Client: The site on this bacterial ketosteroid isomerase homolog spans a helix and a strand, with charged side chains scattered among hydrophobic ones. How can a nanobody cover it without burying charges that have no partner?

The target: MGRGIDVVHTFWERVWQGLDYDAIDELVAEDFVLITGGQRIESRPAFKKWAEGFGSGFDDLTFEVVESFENHDGSRVCSLWRLTGRNNGAFGTEPDGQPIEMSGTAVWIVGEDGKLRSNKVERNAFEVYQQLTTSN

The starting nanobody: QVQLVETGGGLVQPGGSLKLSCAASGSITSRYIMGWYRQAPGKQRELVATMFSDGATKSEDSVKGRFTISRDNAKNTVYLQMNSLKPEDTAVYYCNAKNTFRGTLDYWGQGTQVTVSS

The two are predicted to dock like this:
Amino acid sequence: MGRGIDVVHTFWERVWQGLDYDAIDELVAEDFVLITGGQRIESRPAFKKWAEGFGSGFDDLTFEVVESFENHDGSRVCSLWRLTGRNNGAFGTEPDGQPIEMSGTAVWIVGEDGKLRSNKVERNAFEVYQQLTTSN
Amino acid sequence: QVQLVETGGGLVQPGGSLKLSCAASGSITSRYIMGWYRQAPGKQRELVATMFSDGATKSEDSVKGRFTISRDNAKNTVYLQMNSLKPEDTAVYYCNAKNTFRGTLDYWGQGTQVTVSS
Repeated sequence: MGRGIDVVHTFWERVWQGLDYDAIDELVAEDFVLITGGQRIESRPAFKKWAEGFGSGFDDLTFEVVESFENHDGSRVCSLWRLTGRNNGAFGTEPDGQPIEMSGTAVWIVGEDGKLRSNKVERNAFEVYQQLTTSN
Repeated sequence: QVQLVETGGGLVQPGGSLKLSCAASGSITSRYIMGWYRQAPGKQRELVATMFSDGATKSEDSVKGRFTISRDNAKNTVYLQMNSLKPEDTAVYYCNAKNTFRGTLDYWGQGTQVTVSS
């Protein structure tokens, strides 16, 4: 059974591979919580706005799911991913077109209704930020 | 591996319609992200419309309301219905298939020319 992992892969496909942020309205619970690097973003509307903002920082964004796995009942899903693109203001930096490569790990809670309930993300954003602000 | 063949291009007057087809080898239209791209002379290739593996679709802003992507999984074919064509739609149109789990493995067709001219 890959119920939870299938929903998570639909999210990866629609949102980060297709940049279809309206999928968030379909796939994500209203009370969704994103925890990313010490930030907490609550609610589906706030998450959608955050995702649109985050994605806009990259030109030619390409997103790859390297590996995914789930617990016994699919209520918890983990994905290892890689993102590449060109800097268009990522992390508030100058949009200088520098190549970006970033990787991360996302751990999801999937509800019994098949909606995404939370995502906790760790990524090498600090190292990427330092690269984007050094000598530029 | 995956072969994609586009058909249906041609010469059409402004305001006219065309329907492009992309026939795929094998049963991939339900498992891959299928896309239509176009490249006008002197411009970079741009995404026009997307068919996601779950059947959801998206048309890009430049063609929203005028172009519609659809599929027939039994025939392993995706379509692009192009209405209200304008001269700026003139381009070579390419079909693309992308493996969503692997992210970076793309297959492209040879392209079909669409020319919108009086």

Consultant: We can follow that through mutants, comparing each with the baseline, the best design so far. All structures and binding outcomes here are a model's predictions, not measurements. Numbering runs sequentially along each chain, not by an antibody scheme, and every substitution is in the binder.

Client: What does Phe52→Leu do in CDR2?

Consultant: It is expected to reduce affinity sharply. The phenylalanine ring lies against the target's Glu13, Arg14, Gly18 and Asp20, whereas the mutant has no reliable placement. Leucine probably cannot cover so broad a patch.

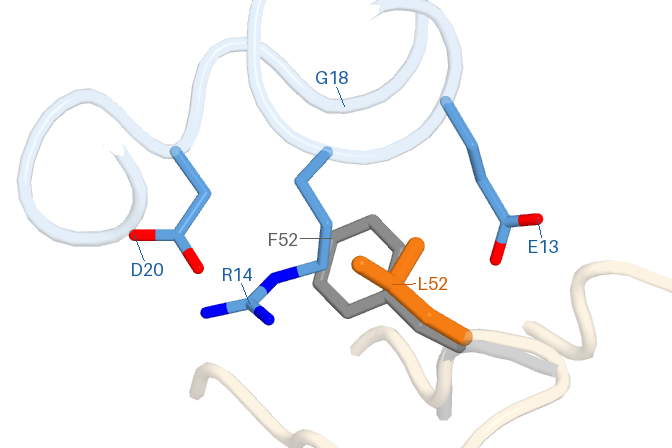
Phe52→Leu overlaid on the baseline pose, with the old side chain gray, the new one orange, and target Glu13, Arg14, Gly18 and Asp20 blue. These views use one predicted model apiece and draw its polar contacts as dashes; a bond that most other predictions lack is treated as absent in the text.

Client: And Phe52→Tyr, with Thr100→Ser and Phe101→Leu in CDR3?

Consultant: The predicted effect is strongly negative. Besides altering the ring at 52, this replaces Thr100, which meets target Glu13 and Gln17, and Phe101, which rests on target His9 and Val65. No dependable complex emerges, and the blame cannot be divided.

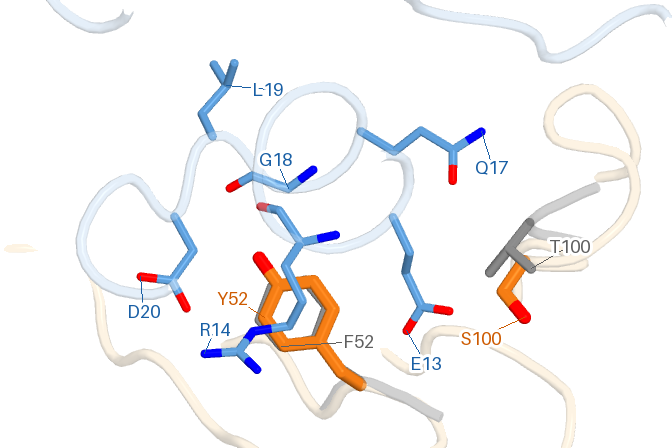
Phe52→Tyr and Thr100→Ser overlaid on the baseline pose, near target Glu13, Arg14, Gln17 and Asp20.

Client: What about Phe52→Tyr and Phe101→Leu with Thr104→Arg?

Consultant: The modelled interface deteriorates severely. Thr104 in CDR3 only grazes target Glu64, and the mutant's contacts are uncertain. The two substitutions shared with the previous mutant are natural suspects, but neither is isolated.

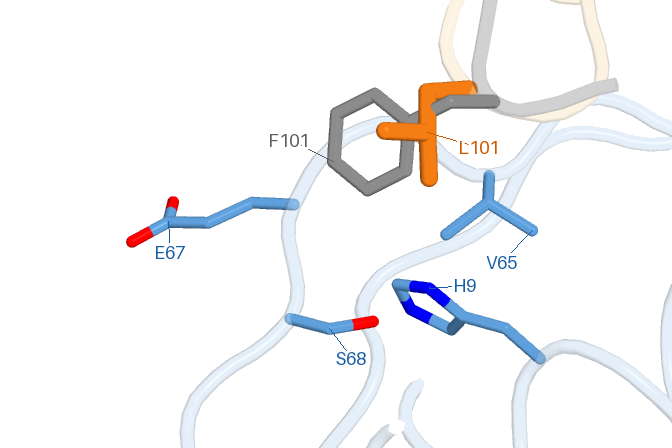
Phe101→Leu beside target His9, Val65, Glu67 and Ser68.

Client: How does Thr100→Ile fare?

Consultant: It is expected to enhance affinity, and it joins the baseline. Threonine touches target Glu13 and makes a backbone hydrogen bond to Gln17. Isoleucine nestles against His9, Glu13, Gln17 and Val65, and its backbone bonds instead to that of Val65. The binder's Ile33 also gains contact with Gln17. The larger nonpolar side chain seems to seat CDR3 between helix and strand.

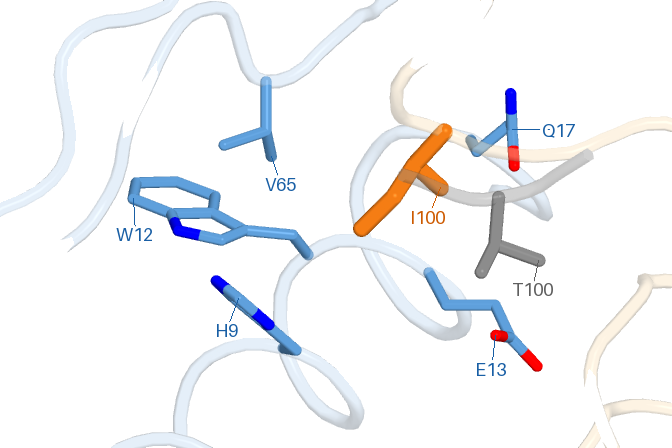
Thr100→Ile among target His9, Trp12, Glu13, Gln17 and Val65.

Client: What happens with Asp54→Gly in CDR2?

Consultant: That is predicted to destabilize the complex, so Asp54 stays. Aspartate touches target Thr10 and forms a salt bridge with Arg14, though it sits near the like charge of Glu13. Glycine merely brushes Glu13. In CDR3, Ile100 trades its hold on target Val65 for a backbone bond to Gln17, and Phe101 leaves His9. The salt bridge apparently outweighs the repulsion.

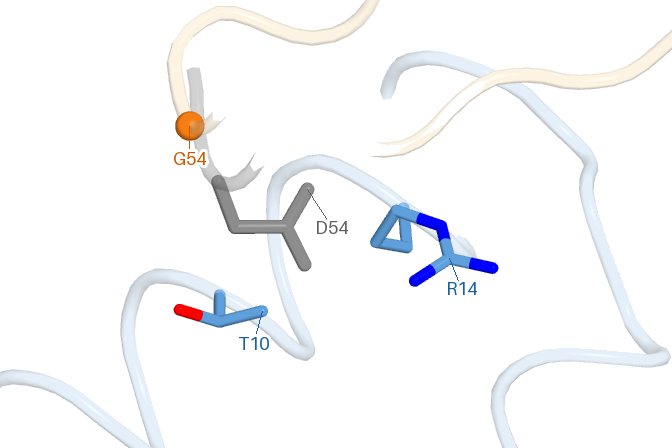
Asp54→Gly beside target Thr10 and Arg14.

Client: And Phe52→Ile?

Consultant: The predicted effect is heavily negative, with no credible bound arrangement. Isoleucine is hydrophobic too, but its branched shape presumably cannot match a flat ring lying across target Glu13 and Arg14.

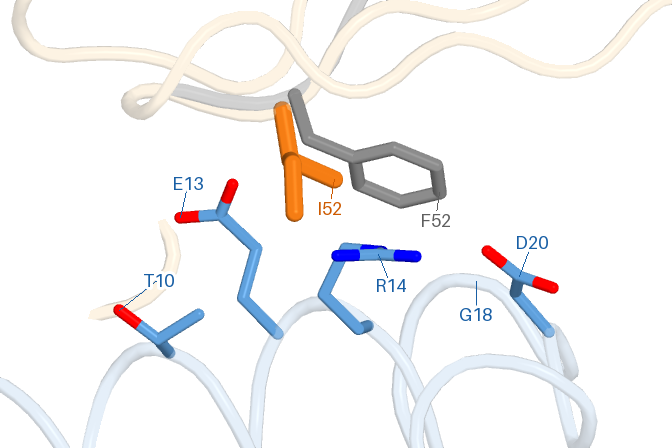
Phe52→Ile overlaid on the baseline pose, near target Thr10, Glu13, Arg14, Gly18 and Asp20.

Client: What of Phe52→Leu, now that Ile100 is present?

Consultant: It is again expected to reduce affinity greatly, and its placement is unresolved. The added CDR3 contacts evidently do not compensate for taking the ring off the target's helix and adjoining loop.

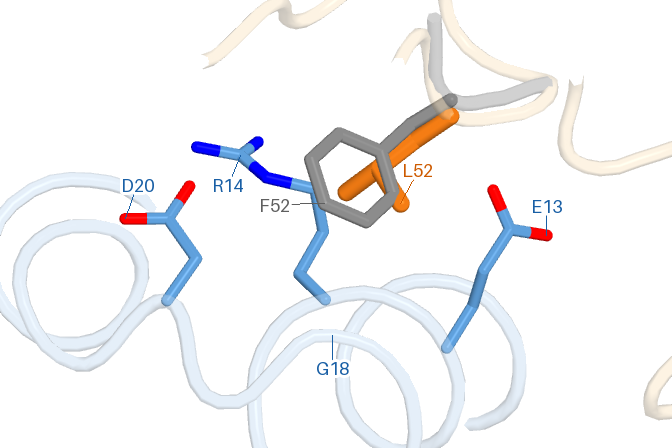
Phe52→Leu overlaid on the baseline pose, near target Glu13, Arg14, Gly18 and Asp20.

Client: What about the neighboring Ser53→Glu?

Consultant: It is predicted to destabilize the complex severely. Serine hydrogen-bonds to target Glu13 through both backbone and side chain. The mutant cannot be placed reliably, but a longer, negative side chain would probably crowd and repel that glutamate.

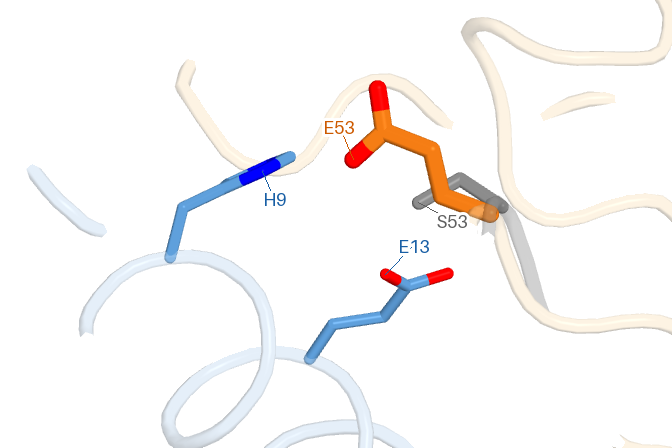
Ser53→Glu beside target His9 and Glu13.

Client: And Phe52→Val?

Consultant: The modelled interface deteriorates drastically, leaving no trustworthy pose. Valine is smaller still than leucine or isoleucine, so it seems unlikely to span the ring's patch from target Glu13 to Asp20.

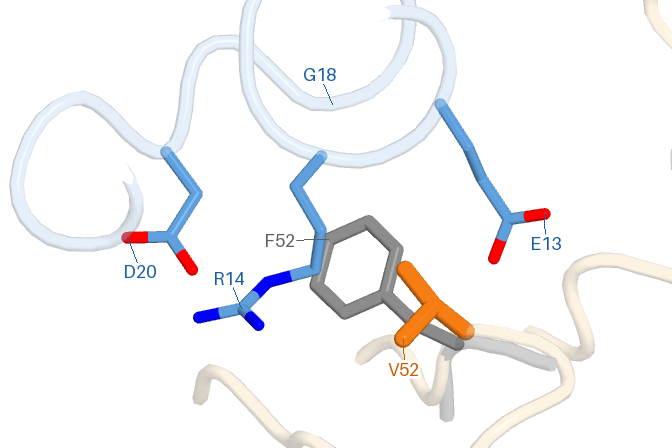
Phe52→Val overlaid on the baseline pose, near target Glu13, Arg14, Gly18 and Asp20.

Client: What does Arg102→Tyr do in CDR3?

Consultant: It is expected to enhance affinity greatly and is carried forward. Arginine hardly reaches target Glu64, while tyrosine lies against Val66 and Glu67 and pairs its backbone with that of Val65. Ile100 exchanges packing on Val65 for Phe63, Phe101 reaches Glu13, and Thr104 settles on Glu64. The binder's Asp54 also no longer sits close to Glu13. The ring plausibly helps align the whole loop along the target's strand.

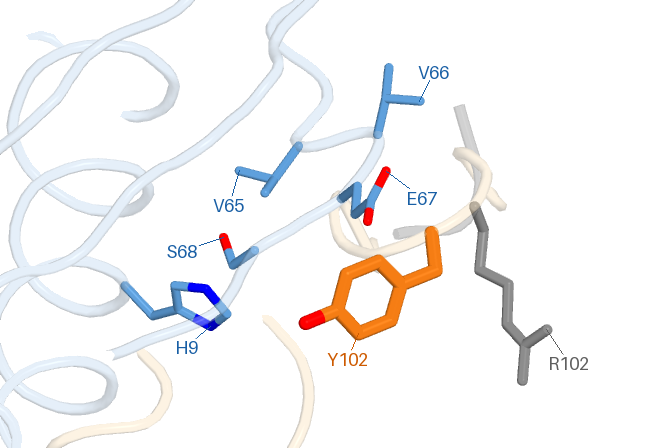
Arg102→Tyr, with the old binder overlaid on the new pose, near target His9, Val65, Val66, Glu67 and Ser68.

Client: How about Asn99→Tyr, Thr104→Leu and Asp106→Asn, all in CDR3?

Consultant: The predicted effect is positive, and all three enter the baseline. Leu104 keeps threonine's contact with target Glu64 and adds Thr62, while Tyr102 gains His9. Positions 99 and 106 make no lasting target contact before or after. Leucine's longer reach may explain the gain, but the credit belongs to the set.

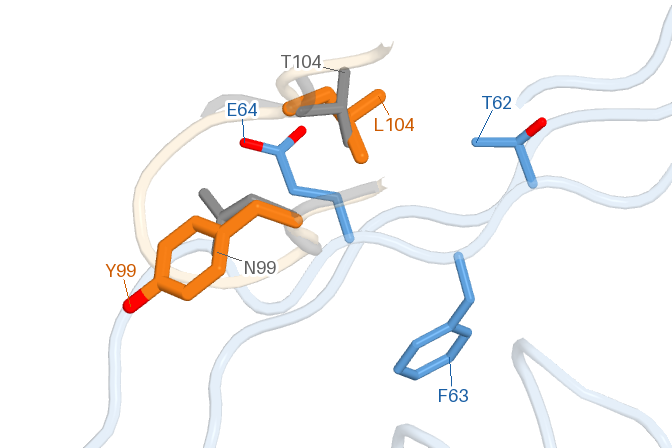
Thr104→Leu and Asn99→Tyr, with target Thr62, Phe63 and Glu64.

Client: And Ile33→Asn in CDR1, with Asp54→Trp and Phe101→Ile?

Consultant: Together they are predicted to destabilize the complex greatly, and no clear binding mode remains. In the baseline, Ile33 leans on target Glu13 and Gln17, Asp54 pairs with Arg14, and Phe101 covers His9, Glu13 and Val65. Losing the nonpolar contact, the charge or the ring could each contribute.

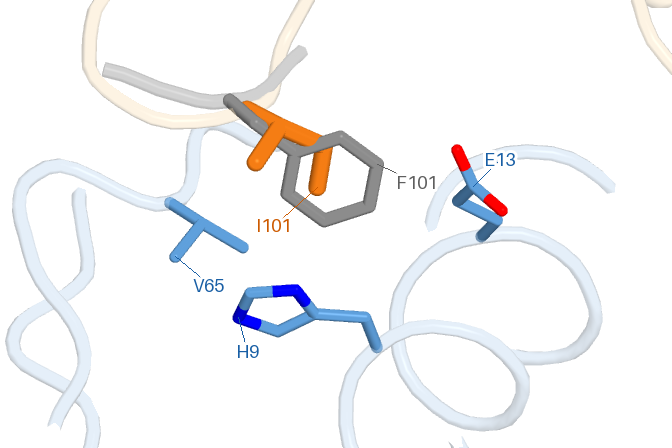
Phe101→Ile beside target His9, Glu13 and Val65.

Client: What if Ile33→Asn comes with Ser53→Phe and Gly103→Asp?

Consultant: Expected affinity falls steeply, and the new contacts are unknown. Phenylalanine lacks the hydroxyl that Ser53 offers target Glu13, and aspartate brings negative charge to where the Gly103 backbone bonds to target Glu64. Either could hurt, as could losing Ile33.

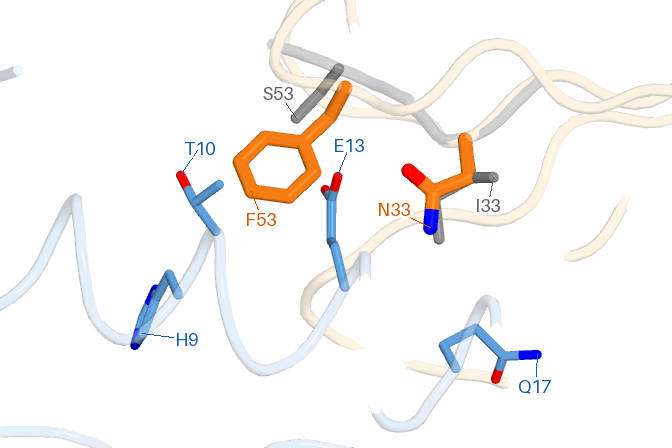
Ser53→Phe and Ile33→Asn overlaid on the baseline pose, near target His9, Thr10, Glu13 and Gln17.

Client: And Gly103→Ser alone?

Consultant: The predicted effect is about neutral, so the baseline keeps glycine. The backbone hydrogen bond to target Glu64 gives way to a glancing touch, and the binder's Lys98 loses contact with Gln17. The contacts do not explain why these losses cost so little.

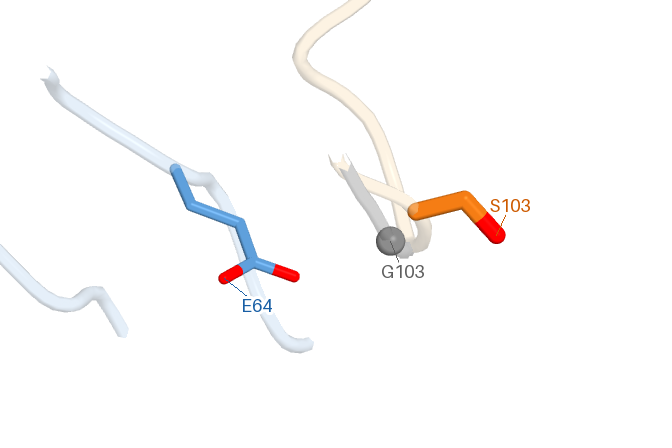
Gly103→Ser beside target Glu64.

Client: What about Ser53→Ala, Tyr102→Trp and Gly103→Ala?

Consultant: The modelled interface deteriorates sharply, with no convincing placement. Alanine cannot make serine's side-chain bond to target Glu13, and tryptophan may not fit where tyrosine meets His9, Val66, Glu67 and Ser68. Position 103 also gains a methyl near Glu64. These effects cannot be separated.

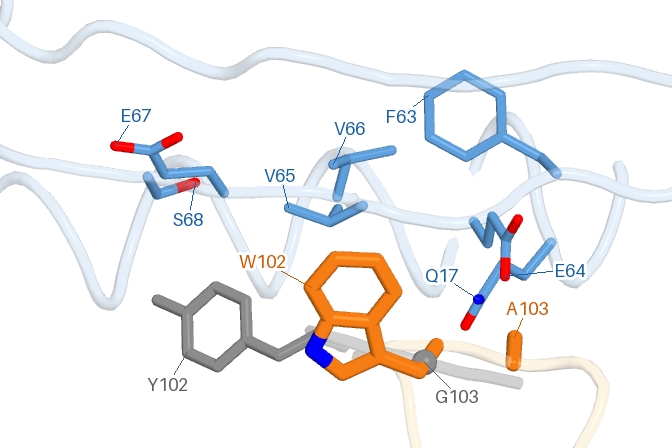
Tyr102→Trp and Gly103→Ala, with target Gln17 and Phe63 through Ser68.

Client: And Phe52→Ser, Ile100→Val and Tyr102→Pro?

Consultant: This mutant is expected to reduce affinity by a wide margin, and its pose is undetermined. Serine removes the ring from the target's helix, valine offers less bulk against Trp12 and Phe63, and proline, lacking an amide hydrogen, may disrupt backbone pairing with Val65. Any of these might contribute.

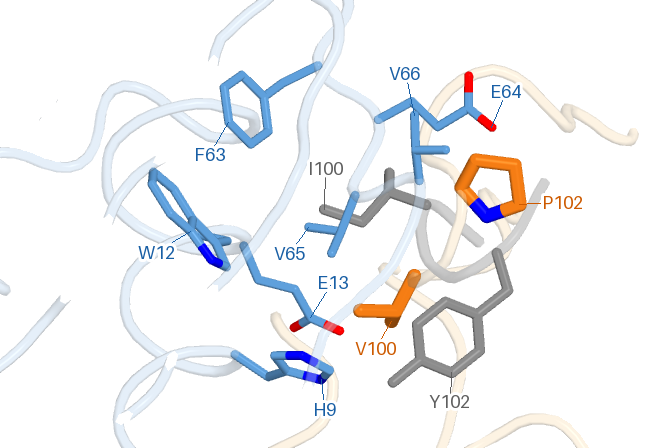
Tyr102→Pro and Ile100→Val overlaid on the baseline pose, near target His9, Trp12, Glu13 and Phe63 through Val66.

Client: Which design comes out best overall?

Consultant: The one carrying Asn99→Tyr, Thr100→Ile, Arg102→Tyr, Thr104→Leu and Asp106→Asn, all in CDR3. Its interface is confidently modelled, and its predicted binding is far better than the starting nanobody's.

Its sequence: QVQLVETGGGLVQPGGSLKLSCAASGSITSRYIMGWYRQAPGKQRELVATMFSDGATKSEDSVKGRFTISRDNAKNTVYLQMNSLKPEDTAVYYCNAKYIFYGLLNYWGQGTQVTVSS

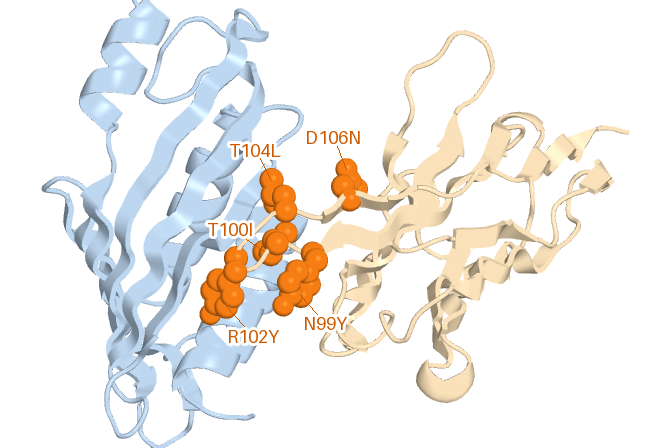
The final complex, with the target pale blue, the binder pale orange, and side chains that differ from the start as orange spheres.

Client: So what does this target want from a binder?

Consultant: Against the target's helix, the predictions favor keeping CDR2 intact, with a flat phenylalanine at 52, a small hydrogen-bonding serine at 53 for Glu13, and aspartate at 54 for Arg14. Toward the strand, they favor nonpolar isoleucine at 100 and aromatic tyrosine at 102, both with backbone bonds to target Val65. Leucine at 104 is favored together with Tyr99 and Asn106. Ile33 and Phe101 supply hydrophobic packing, though neither is varied alone, and position 103 accepts glycine or serine.

The predictions argue against aliphatic residues at 52, glutamate at 53 and removing the salt bridge at 54. Overall, they favor giving the helix's charges polar partners while laying hydrophobic side chains and backbone hydrogen bonds along the strand.